Interviewer: We start with a nanobody against a ferritin-like domain protein.

Target: MAEDRRSLFVTGLRNAHAMENQAISIIKPQLSRIENYPQVARRLEQHLQETEVQLKRLEDILASLDEDHSTIKDWMLSAGGSMAAISHAMAGDEILKNSFANQAFENYEIAAYNSLMVMAEMGGFQGATSGLQQNLAEEENMAQWLKDNLREVTMEFVSRQEAGESAKV

Starting design: QVQLQESGGGLVQAGGSLRLSCAVSGITFSKYEMYWYRQAPGKQRELVAIISTDGSTWYADSAKGRFTISRDNTKNTVYLQMDNLKPEDTAVYYCNAGTISKDYWGQGTQVTVSS

Modelled complex:
């Protein structure tokens, strides 16, 4: 029983580590293309830095359990998360579709951390709780920012389209 | 015409403190998120700190525990208190005000931290 709970928690941590590597692969291409939405670019820059720290927190938790992350799982989640490879660069409304995809991925991450928090509680892994809570809070804040700012991004996109300006990114 | 003017930079010994200020005019300051960036010679510009319109803050890992961003909406000014400065903090520091579609930068203020 205790060994099963530990094994499930470790698997969940490795999957979360792969998930955060996938988040980086989603954010970096978007950031390199944004030209007309500077505050979106800044929030992505902020979140990229947060994601790098989140990876370190996960690695520290795994190390505290005498484990490491799995490169095979990281690769499979990155490949299985084809959303990271799915680029909206061909879409005329790329900034909007990226916003939608980012919102979806953040909510996936929130769910994953909530599940990990339950596993930590059930397994008695109190030493992991602080790092997981910090990761969760950062994902919740990013999801809220995306939700709160979609109206302005949409208005700017429509306005630039009506003016015949570059609106895509 | 929007203006962002940084001040408070200078030469300081390692372990010392500086307080940067950025005075903003030409916009409704309370509606803008405010940012501090820095750029060391030969390096890419990096985000250091954010203060949102509601006063919430965020710090790059390199600044946490040493730097404090604050804002005074009555003076249209954002501040960066920098404590326990290290030689690697040497850079030109820029303030920035942004909305989704607007992006305003100051001219920068030099911070030099000597050993």
């Amino acid at each position: 029983m205790a060994e099963d709970r530990r094994s499930l928690f470790v698997t969940g941590l490795r999957n979360a580590h792969a998930m955060e590597n996938q988040a980086i692969s989603i954010i970096k291409p978007q950031l390199s293309r944004i030209e007309n939405y500077p505050q979106v670019a800044r929030r992505l820059e902020q979140h990229l830095q947060e994601t790098e720290v989140q990876l370190k927190r996960l690695e520290d938790i795994l190390a505290s359990l005498d484990e490491d992350h799995s490169t095979i799982k990281d690769w499979m989640l990155s490949a299985g998360g084809s959303m990271a490879a799915i680029s909206h660069a061909m879409a005329g409304d790329e900034i909007l579709k990226n916003s939608f995809a980012n919102q979806a991925f953040e909510n996936y991450e929130i769910a994953a951390y909530n599940s990990l928090m339950v596993m930590a509680e059930m397994g008695g892994f109190q030493g992991a709780t602080s790092g997981l809570q910090q990761n969760l809070a950062e994902e919740e804040n990013m999801a809220q920012w995306l939700k709160d700012n979609l109206r302005e991004v949409t208005m700017e996109f429509v306005s630039r389209q009506e003016a015949g300006e570059s609106a895509k990114v | 015409q929007v203006q962002l003017q940084e001040s408070g930079g200078g030469l300081v010994q390692a372990g010392g403190s500086l307080r940067l200020s950025c005075a903003v005019s030409g916009i409704t300051f309370s509606k803008y998120e405010m940012y501090w960036y820095r750029q060391a010679p030969g390096k890419q510009r990096e985000l250091v700190a954010i203060i949102s319109t509601d006063g919430s803050t965020w710090y790059a890992d390199s600044a946490k525990g040493r730097f404090t961003i604050s804002r005074d909406n009555t003076k249209n000014t954002v501040y960066l208190q920098m404590d326990n400065l290290k030689p690697e903090d040497t850079a030109v520091y820029y303030c920035n005000a942004g909305t989704i579609s607007k992006d305003y930068w100051g001219q920068g203020t030099q911070v030099t931290v000597s050993s």

How does the binder sit?

Designer: It lies against a mostly helical surface. Numbering each chain sequentially, rather than by an antibody scheme, binder Y35, Y37, N96 and D103 gather around target R42. Binder W58, in CDR2, rests on target Q46, Q49 and E50, while I100, in CDR3, reaches target W145, N149, E152 and V153. All structures and outcomes here are computational predictions, assessed at the interface rather than measured.

Interviewer: That is our working design until a mutant beats it. Could you tell me whether W58Y with T99S tends to improve or spoil binding?

Designer: It tends to spoil predicted binding. W58 normally covers that helix and hydrogen-bonds to target E50, while T99 only grazes target P38 and Q39. The mutant has no reliable placement, and this pair alone cannot tell us which mutation is responsible.

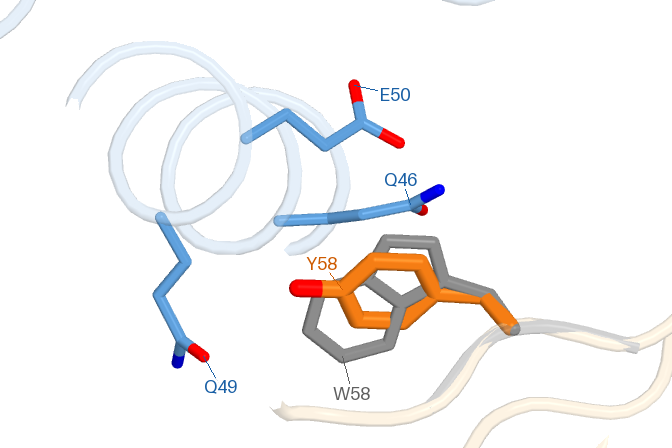
W58Y is overlaid on the earlier pose, with the old side chain gray, the new one orange, and target Q46, Q49 and E50 blue. The close-ups each come from a single predicted structure, whose polar contacts are dashed; only those that persist from model to model count as bonds in the text.

Interviewer: Would dropping I100H from consideration mean missing a better binder?

Designer: No, drop it; predicted binding declines. Isoleucine packs against the patch around target W145 and V153, and its backbone hydrogen-bonds to target Q39. With histidine the pose is uncertain, perhaps because a polar ring suits this partly hydrophobic patch poorly.

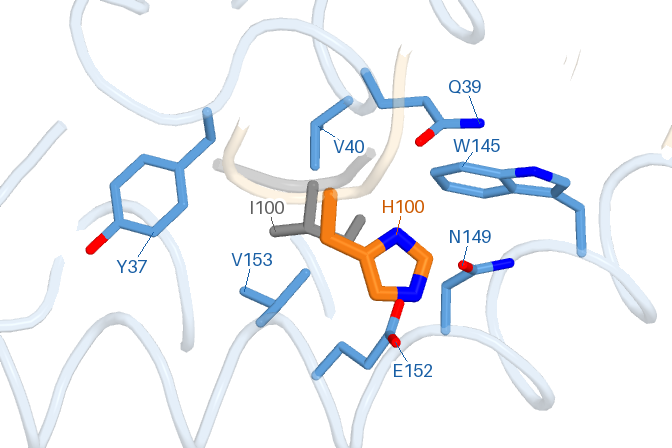
I100H is overlaid on the earlier pose near target Q39, W145, N149, E152 and V153.

Interviewer: After Y35L and N96S, does the binder hold the target more or less avidly?

Designer: Less avidly, the prediction suggests. Y35, in CDR1, hydrogen-bonds to target Q39 and leans on target R42, which also hydrogen-bonds to binder N96. The smaller replacements may fall short of those partners, but the mutant cannot be placed with confidence, and the two effects are inseparable.

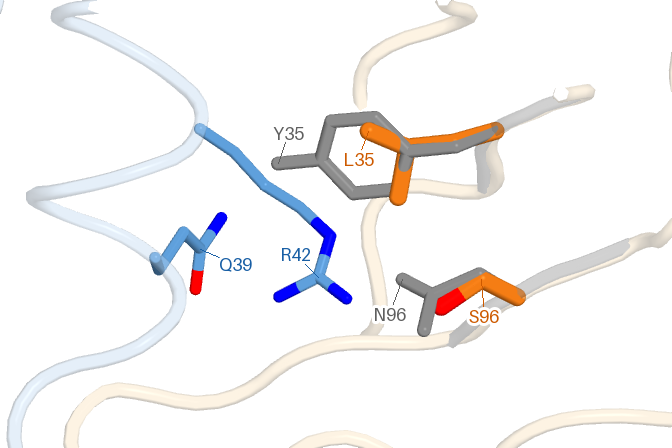
Y35L and N96S are overlaid on the earlier pose beside target Q39 and R42.

Interviewer: Will W58Y alone let the binder engage more strongly?

Designer: No, less strongly in the model, and without a dependable pose. So this mutation is costly even without T99S. Tyrosine is aromatic and can donate a hydrogen bond, but probably cannot match both tryptophan's breadth and its reach to target E50.

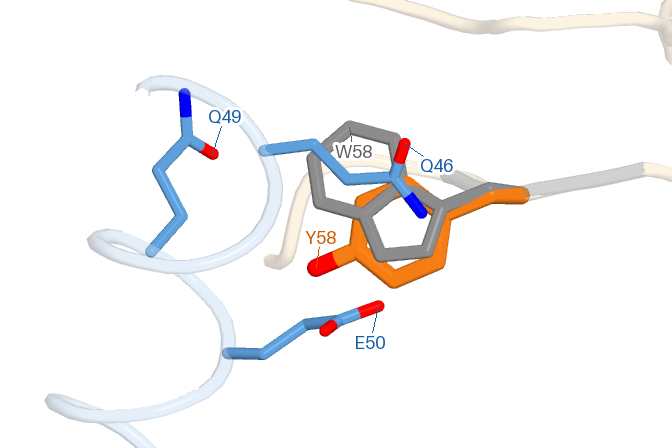
W58Y is overlaid on the earlier pose against target Q46, Q49 and E50.

Interviewer: True or false: the mutant with N96D and G98H binds about as well as the working design?

Designer: False; it is predicted to bind worse. N96 hydrogen-bonds to target R42, and G98 just brushes target Q39. Aspartate could in principle pair with arginine, while histidine might crowd the loop, but with two mutations and an unresolved pose, the cause stays open.

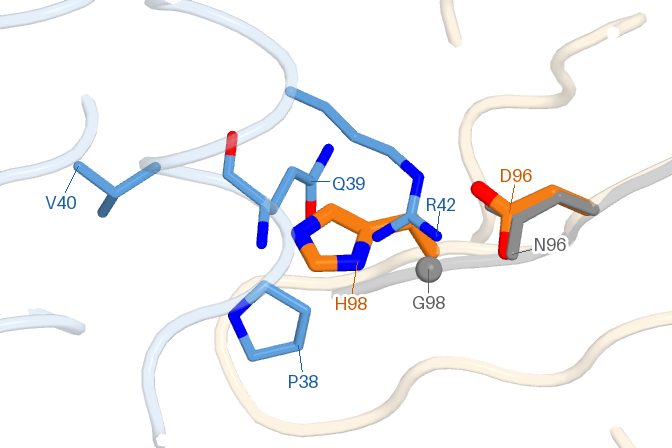
N96D and G98H are overlaid on the earlier pose near target P38, Q39, V40 and R42.

Interviewer: How would I100A change engagement?

Designer: It weakens predicted engagement and leaves the placement uncertain. Alanine removes most of the side chain that meets target W145 and V153. Together with histidine, that suggests this position needs hydrophobic bulk of a suitable shape.

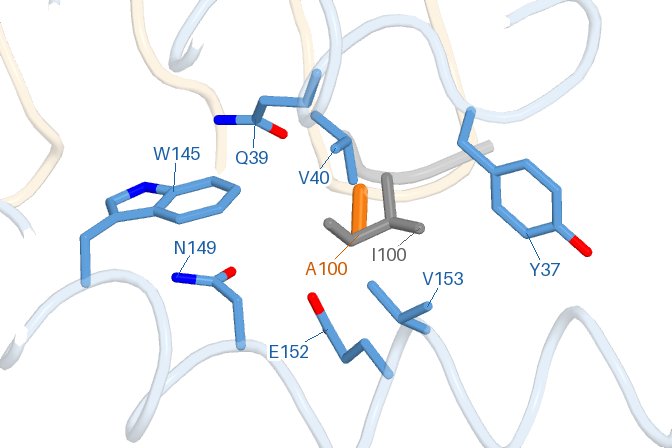
I100A is overlaid on the earlier pose near target Q39, W145, N149, E152 and V153.

Interviewer: Does T99N tend to improve binding or spoil it?

Designer: It tends to improve it in the model, so N99 enters the working design. Where threonine only grazes the target, asparagine's backbone hydrogen-bonds to the backbone of target Q39. The side chain may help indirectly, by adjusting the loop. The gain comes despite binder I100 losing its packing against target W145 and N149.

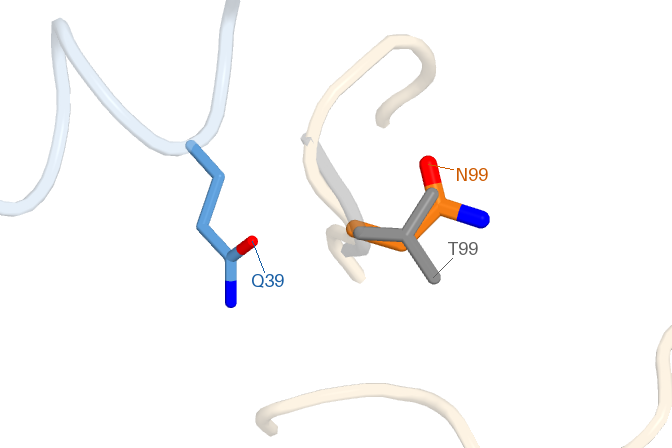
T99N is shown beside target Q39.

Interviewer: If I drop D103E, do I miss a better binder?

Designer: Yes, keep it; it is predicted to bind better and is carried forward. Both acids pack against target P38 and form a salt bridge with target R42, so the contacts alone don't explain the gain. Glutamate's extra methylene may allow a more comfortable geometry.

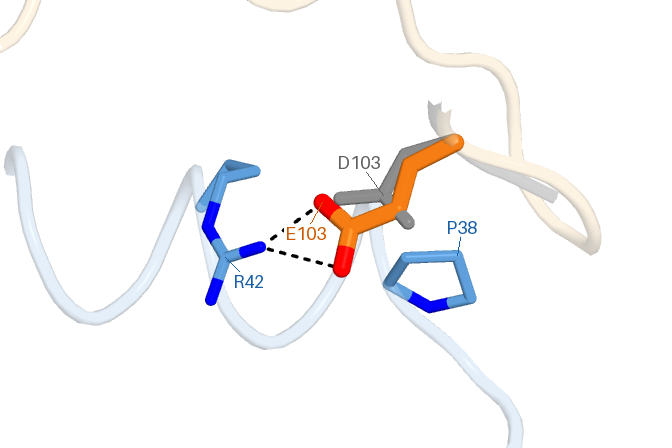
D103E is shown with target P38 and R42.

Interviewer: After N99Q, is binding more or less avid?

Designer: Less avid, by prediction, so N99 stays. Glutamine loses the backbone hydrogen bond to target Q39 and only skims that residue and target P38. Binder I100 regains target N149, and binder S101 gains a hydrogen bond to target E156, but these apparently do not compensate.

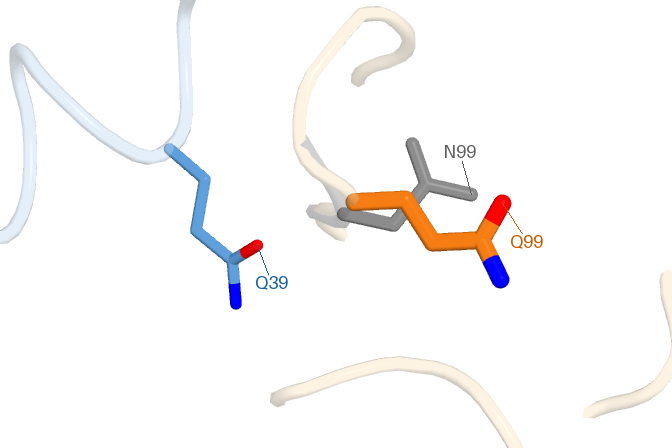
N99Q is shown beside target Q39.

Interviewer: Will G98A let the binder engage more strongly?

Designer: Yes, more strongly in the prediction, and A98 joins the working design. Glycine brushes target Q39, and alanine adds only a faint touch on target R42. That explains little, though a methyl group might fill a small gap or steady CDR3 by restricting its backbone.

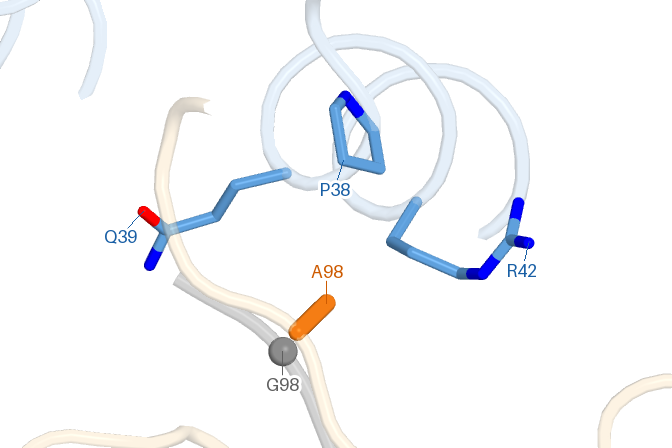
G98A is shown with target P38, Q39 and R42.

Interviewer: True or false: combining Y35H and N99T leaves binding about equal to the working design's?

Designer: False; the mutant is predicted to bind better, and both mutations are kept. Histidine rests on target R42 just as tyrosine does, and by this stage tyrosine already lacks its hydrogen bond to target Q39. The restored threonine now holds the backbone bond to target Q39, so that bond does not require asparagine. Binder I100 also recovers target W145. Neither mutation can take the credit alone.

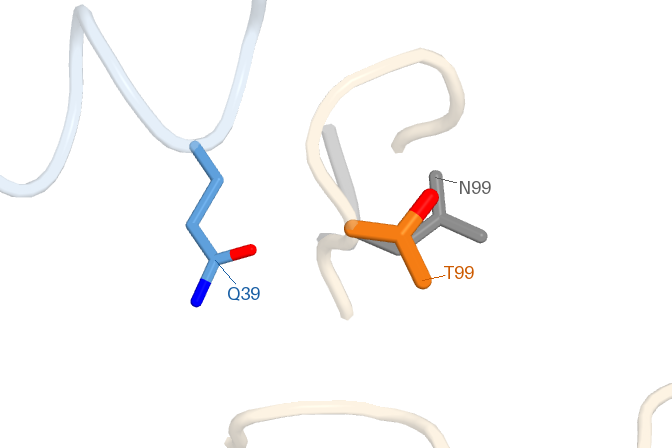
N99T is shown beside target Q39.

Interviewer: How would E103V change engagement?

Designer: It greatly weakens predicted engagement, leaving no trustworthy pose. Glutamate lies against target P38 and pairs with target R42. Valine is short and uncharged, so the missing salt bridge is a likely contributor.

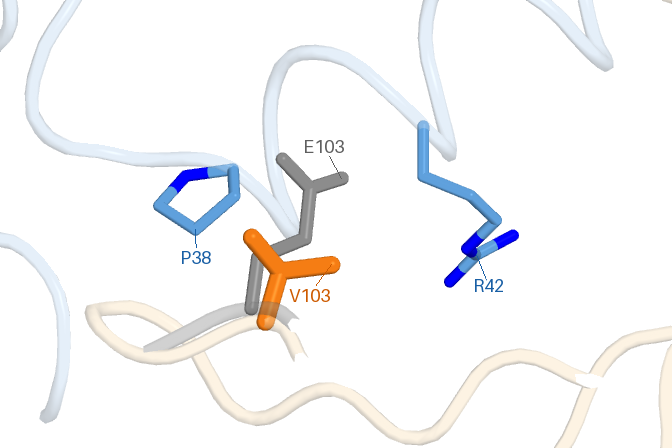
E103V is shown with target P38 and R42.

Interviewer: Would you expect W58P to improve or spoil binding?

Designer: It is predicted to spoil it badly, with no settled placement. Proline has neither the broad ring that covers target Q46, Q49 and E50 nor a hydrogen-bond donor for E50. It may also distort the binder's backbone.

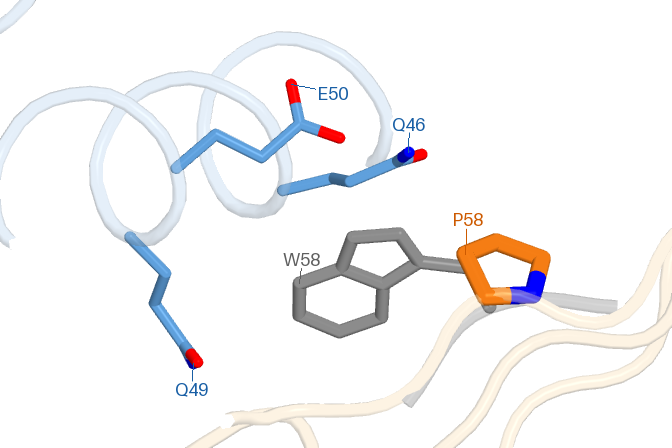
W58P is overlaid on the earlier pose against target Q46, Q49 and E50.

Interviewer: Suppose I leave out E103D. Am I passing up a better binder?

Designer: No, leave it out; predicted binding falls sharply. Aspartate still touches target P38 and forms the salt bridge with target R42, but binder I100 loses target W145. Charge alone seems insufficient, and the longer acid may help position the rest of the loop.

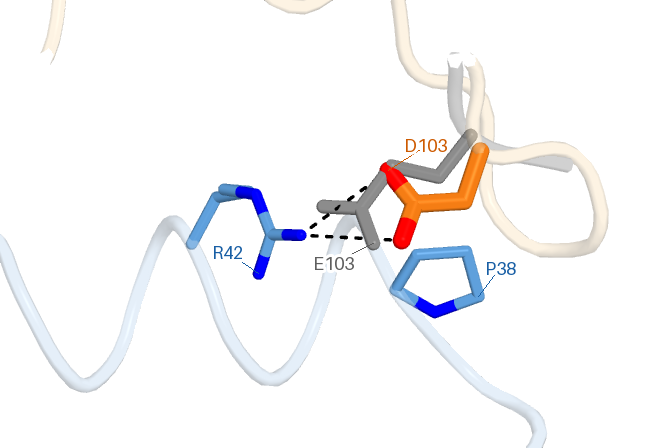
E103D is shown with target P38 and R42.

Interviewer: With S101H, does the binder hold on more or less avidly?

Designer: Far less avidly, the model suggests. Both residues pack against target E156, but binder I100 again loses target W145. The larger ring may shift the loop. That lost contact is unlikely to be the whole explanation, since T99N gives it up too and still comes out ahead.

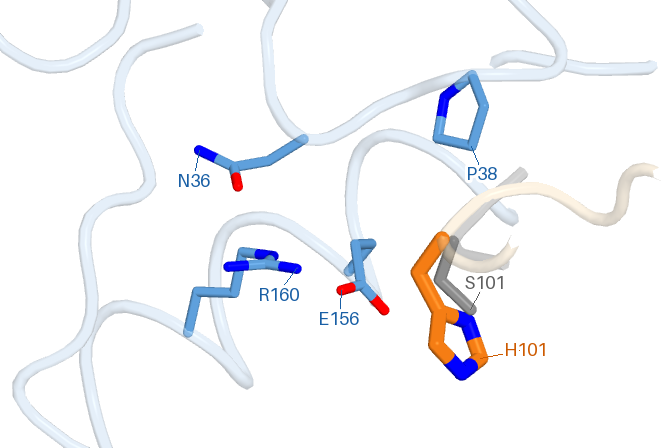
S101H is shown with target N36, P38, E156 and R160.

Interviewer: Will W58F make the binder engage more strongly?

Designer: No, less strongly, as computed. Phenylalanine keeps the packing against target Q46 and E50, but loses target Q49 and the hydrogen bond to E50. An aromatic ring seems to do only part of tryptophan's job.

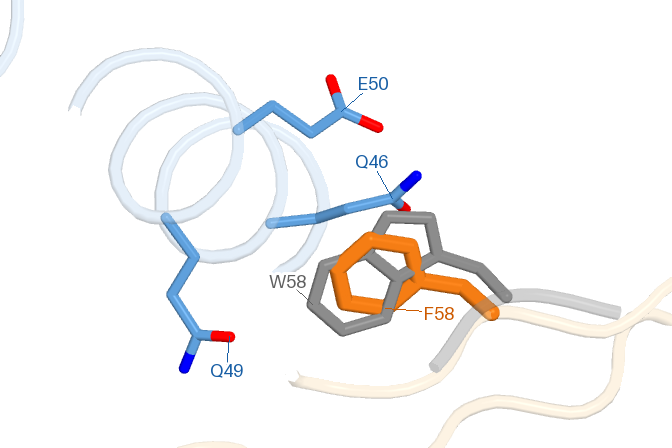
W58F is shown against target Q46, Q49 and E50.

Interviewer: True or false: the mutant with A98G and E103P binds about as well as the working design?

Designer: False; predicted binding is far worse, and the pose is unreliable. In the working design, A98 now packs against target Q39, while E103 meets target P38 and R42. The mutant removes both the methyl group and the charge, and proline constrains the backbone. How the damage divides between the mutations is unclear.

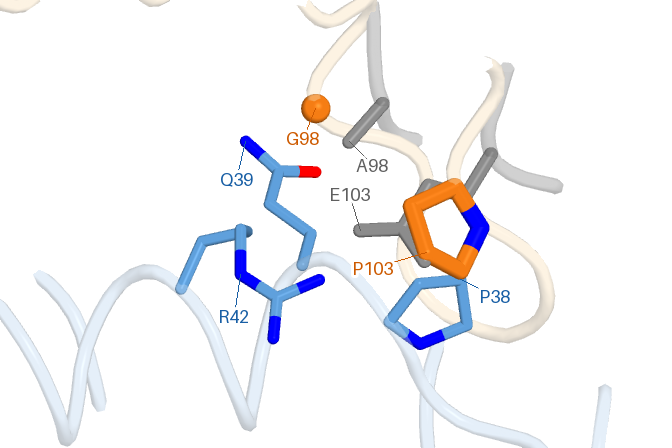
A98G and E103P are overlaid on the earlier pose near target P38, Q39 and R42.

Interviewer: What would T99L do to engagement?

Designer: It weakens modelled engagement severely. The backbone hydrogen bond to target Q39 survives, so the contacts don't account for the drop. Leucine's greater bulk or lack of polarity may suit this loop poorly.

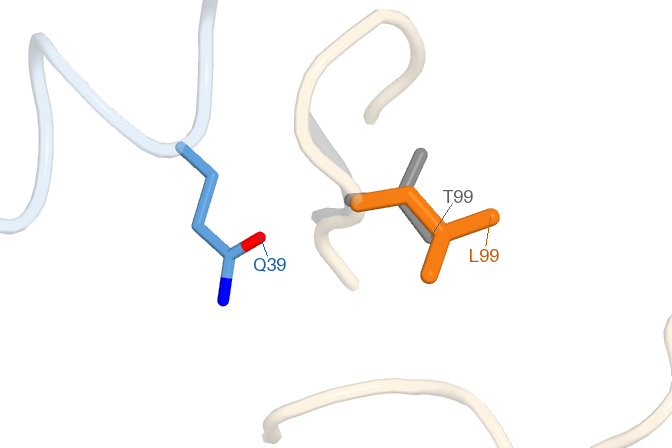
T99L is shown beside target Q39.

Interviewer: Which design comes out best overall?

Designer: The one carrying Y35H, G98A and D103E, with position 99 back at threonine. It is predicted to bind far better than the start, and its interface is modelled with confidence.

Final design: QVQLQESGGGLVQAGGSLRLSCAVSGITFSKYEMHWYRQAPGKQRELVAIISTDGSTWYADSAKGRFTISRDNTKNTVYLQMDNLKPEDTAVYYCNAATISKEYWGQGTQVTVSS

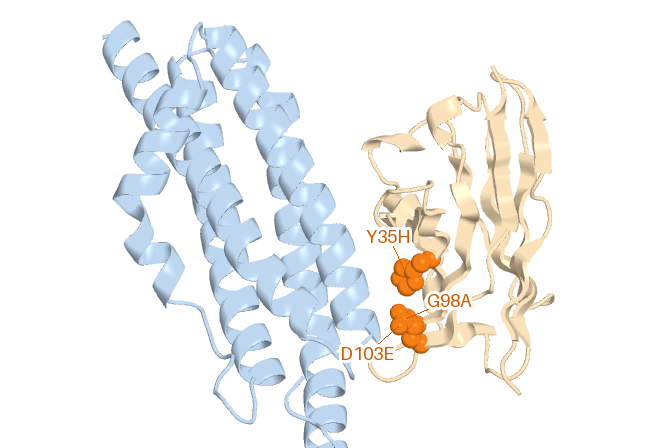
The whole final complex is shown with the target pale blue, the binder pale orange, and the side chains changed by Y35H, G98A and D103E as orange spheres.

Interviewer: So what does this target want from a binder?

Designer: The predictions favor a broad ring with a hydrogen-bond donor at binder position 58, where tryptophan spans target Q46, Q49 and E50. They favor hydrophobic bulk at binder position 100, with isoleucine against target W145, E152 and V153. Around target R42, they favor the longer acid, glutamate, at binder position 103, accompanied in the best design by the rings of binder H35 and Y37.

Near target Q39, they favor a compact CDR3 that hydrogen-bonds through its backbone, with alanine at 98, threonine or asparagine at 99 depending on the surrounding sequence, and serine at 101. They argue against smaller residues at 58, alanine or histidine at 100, glutamine or leucine at 99, histidine at 101, and any shortening or neutralizing of the acid at 103.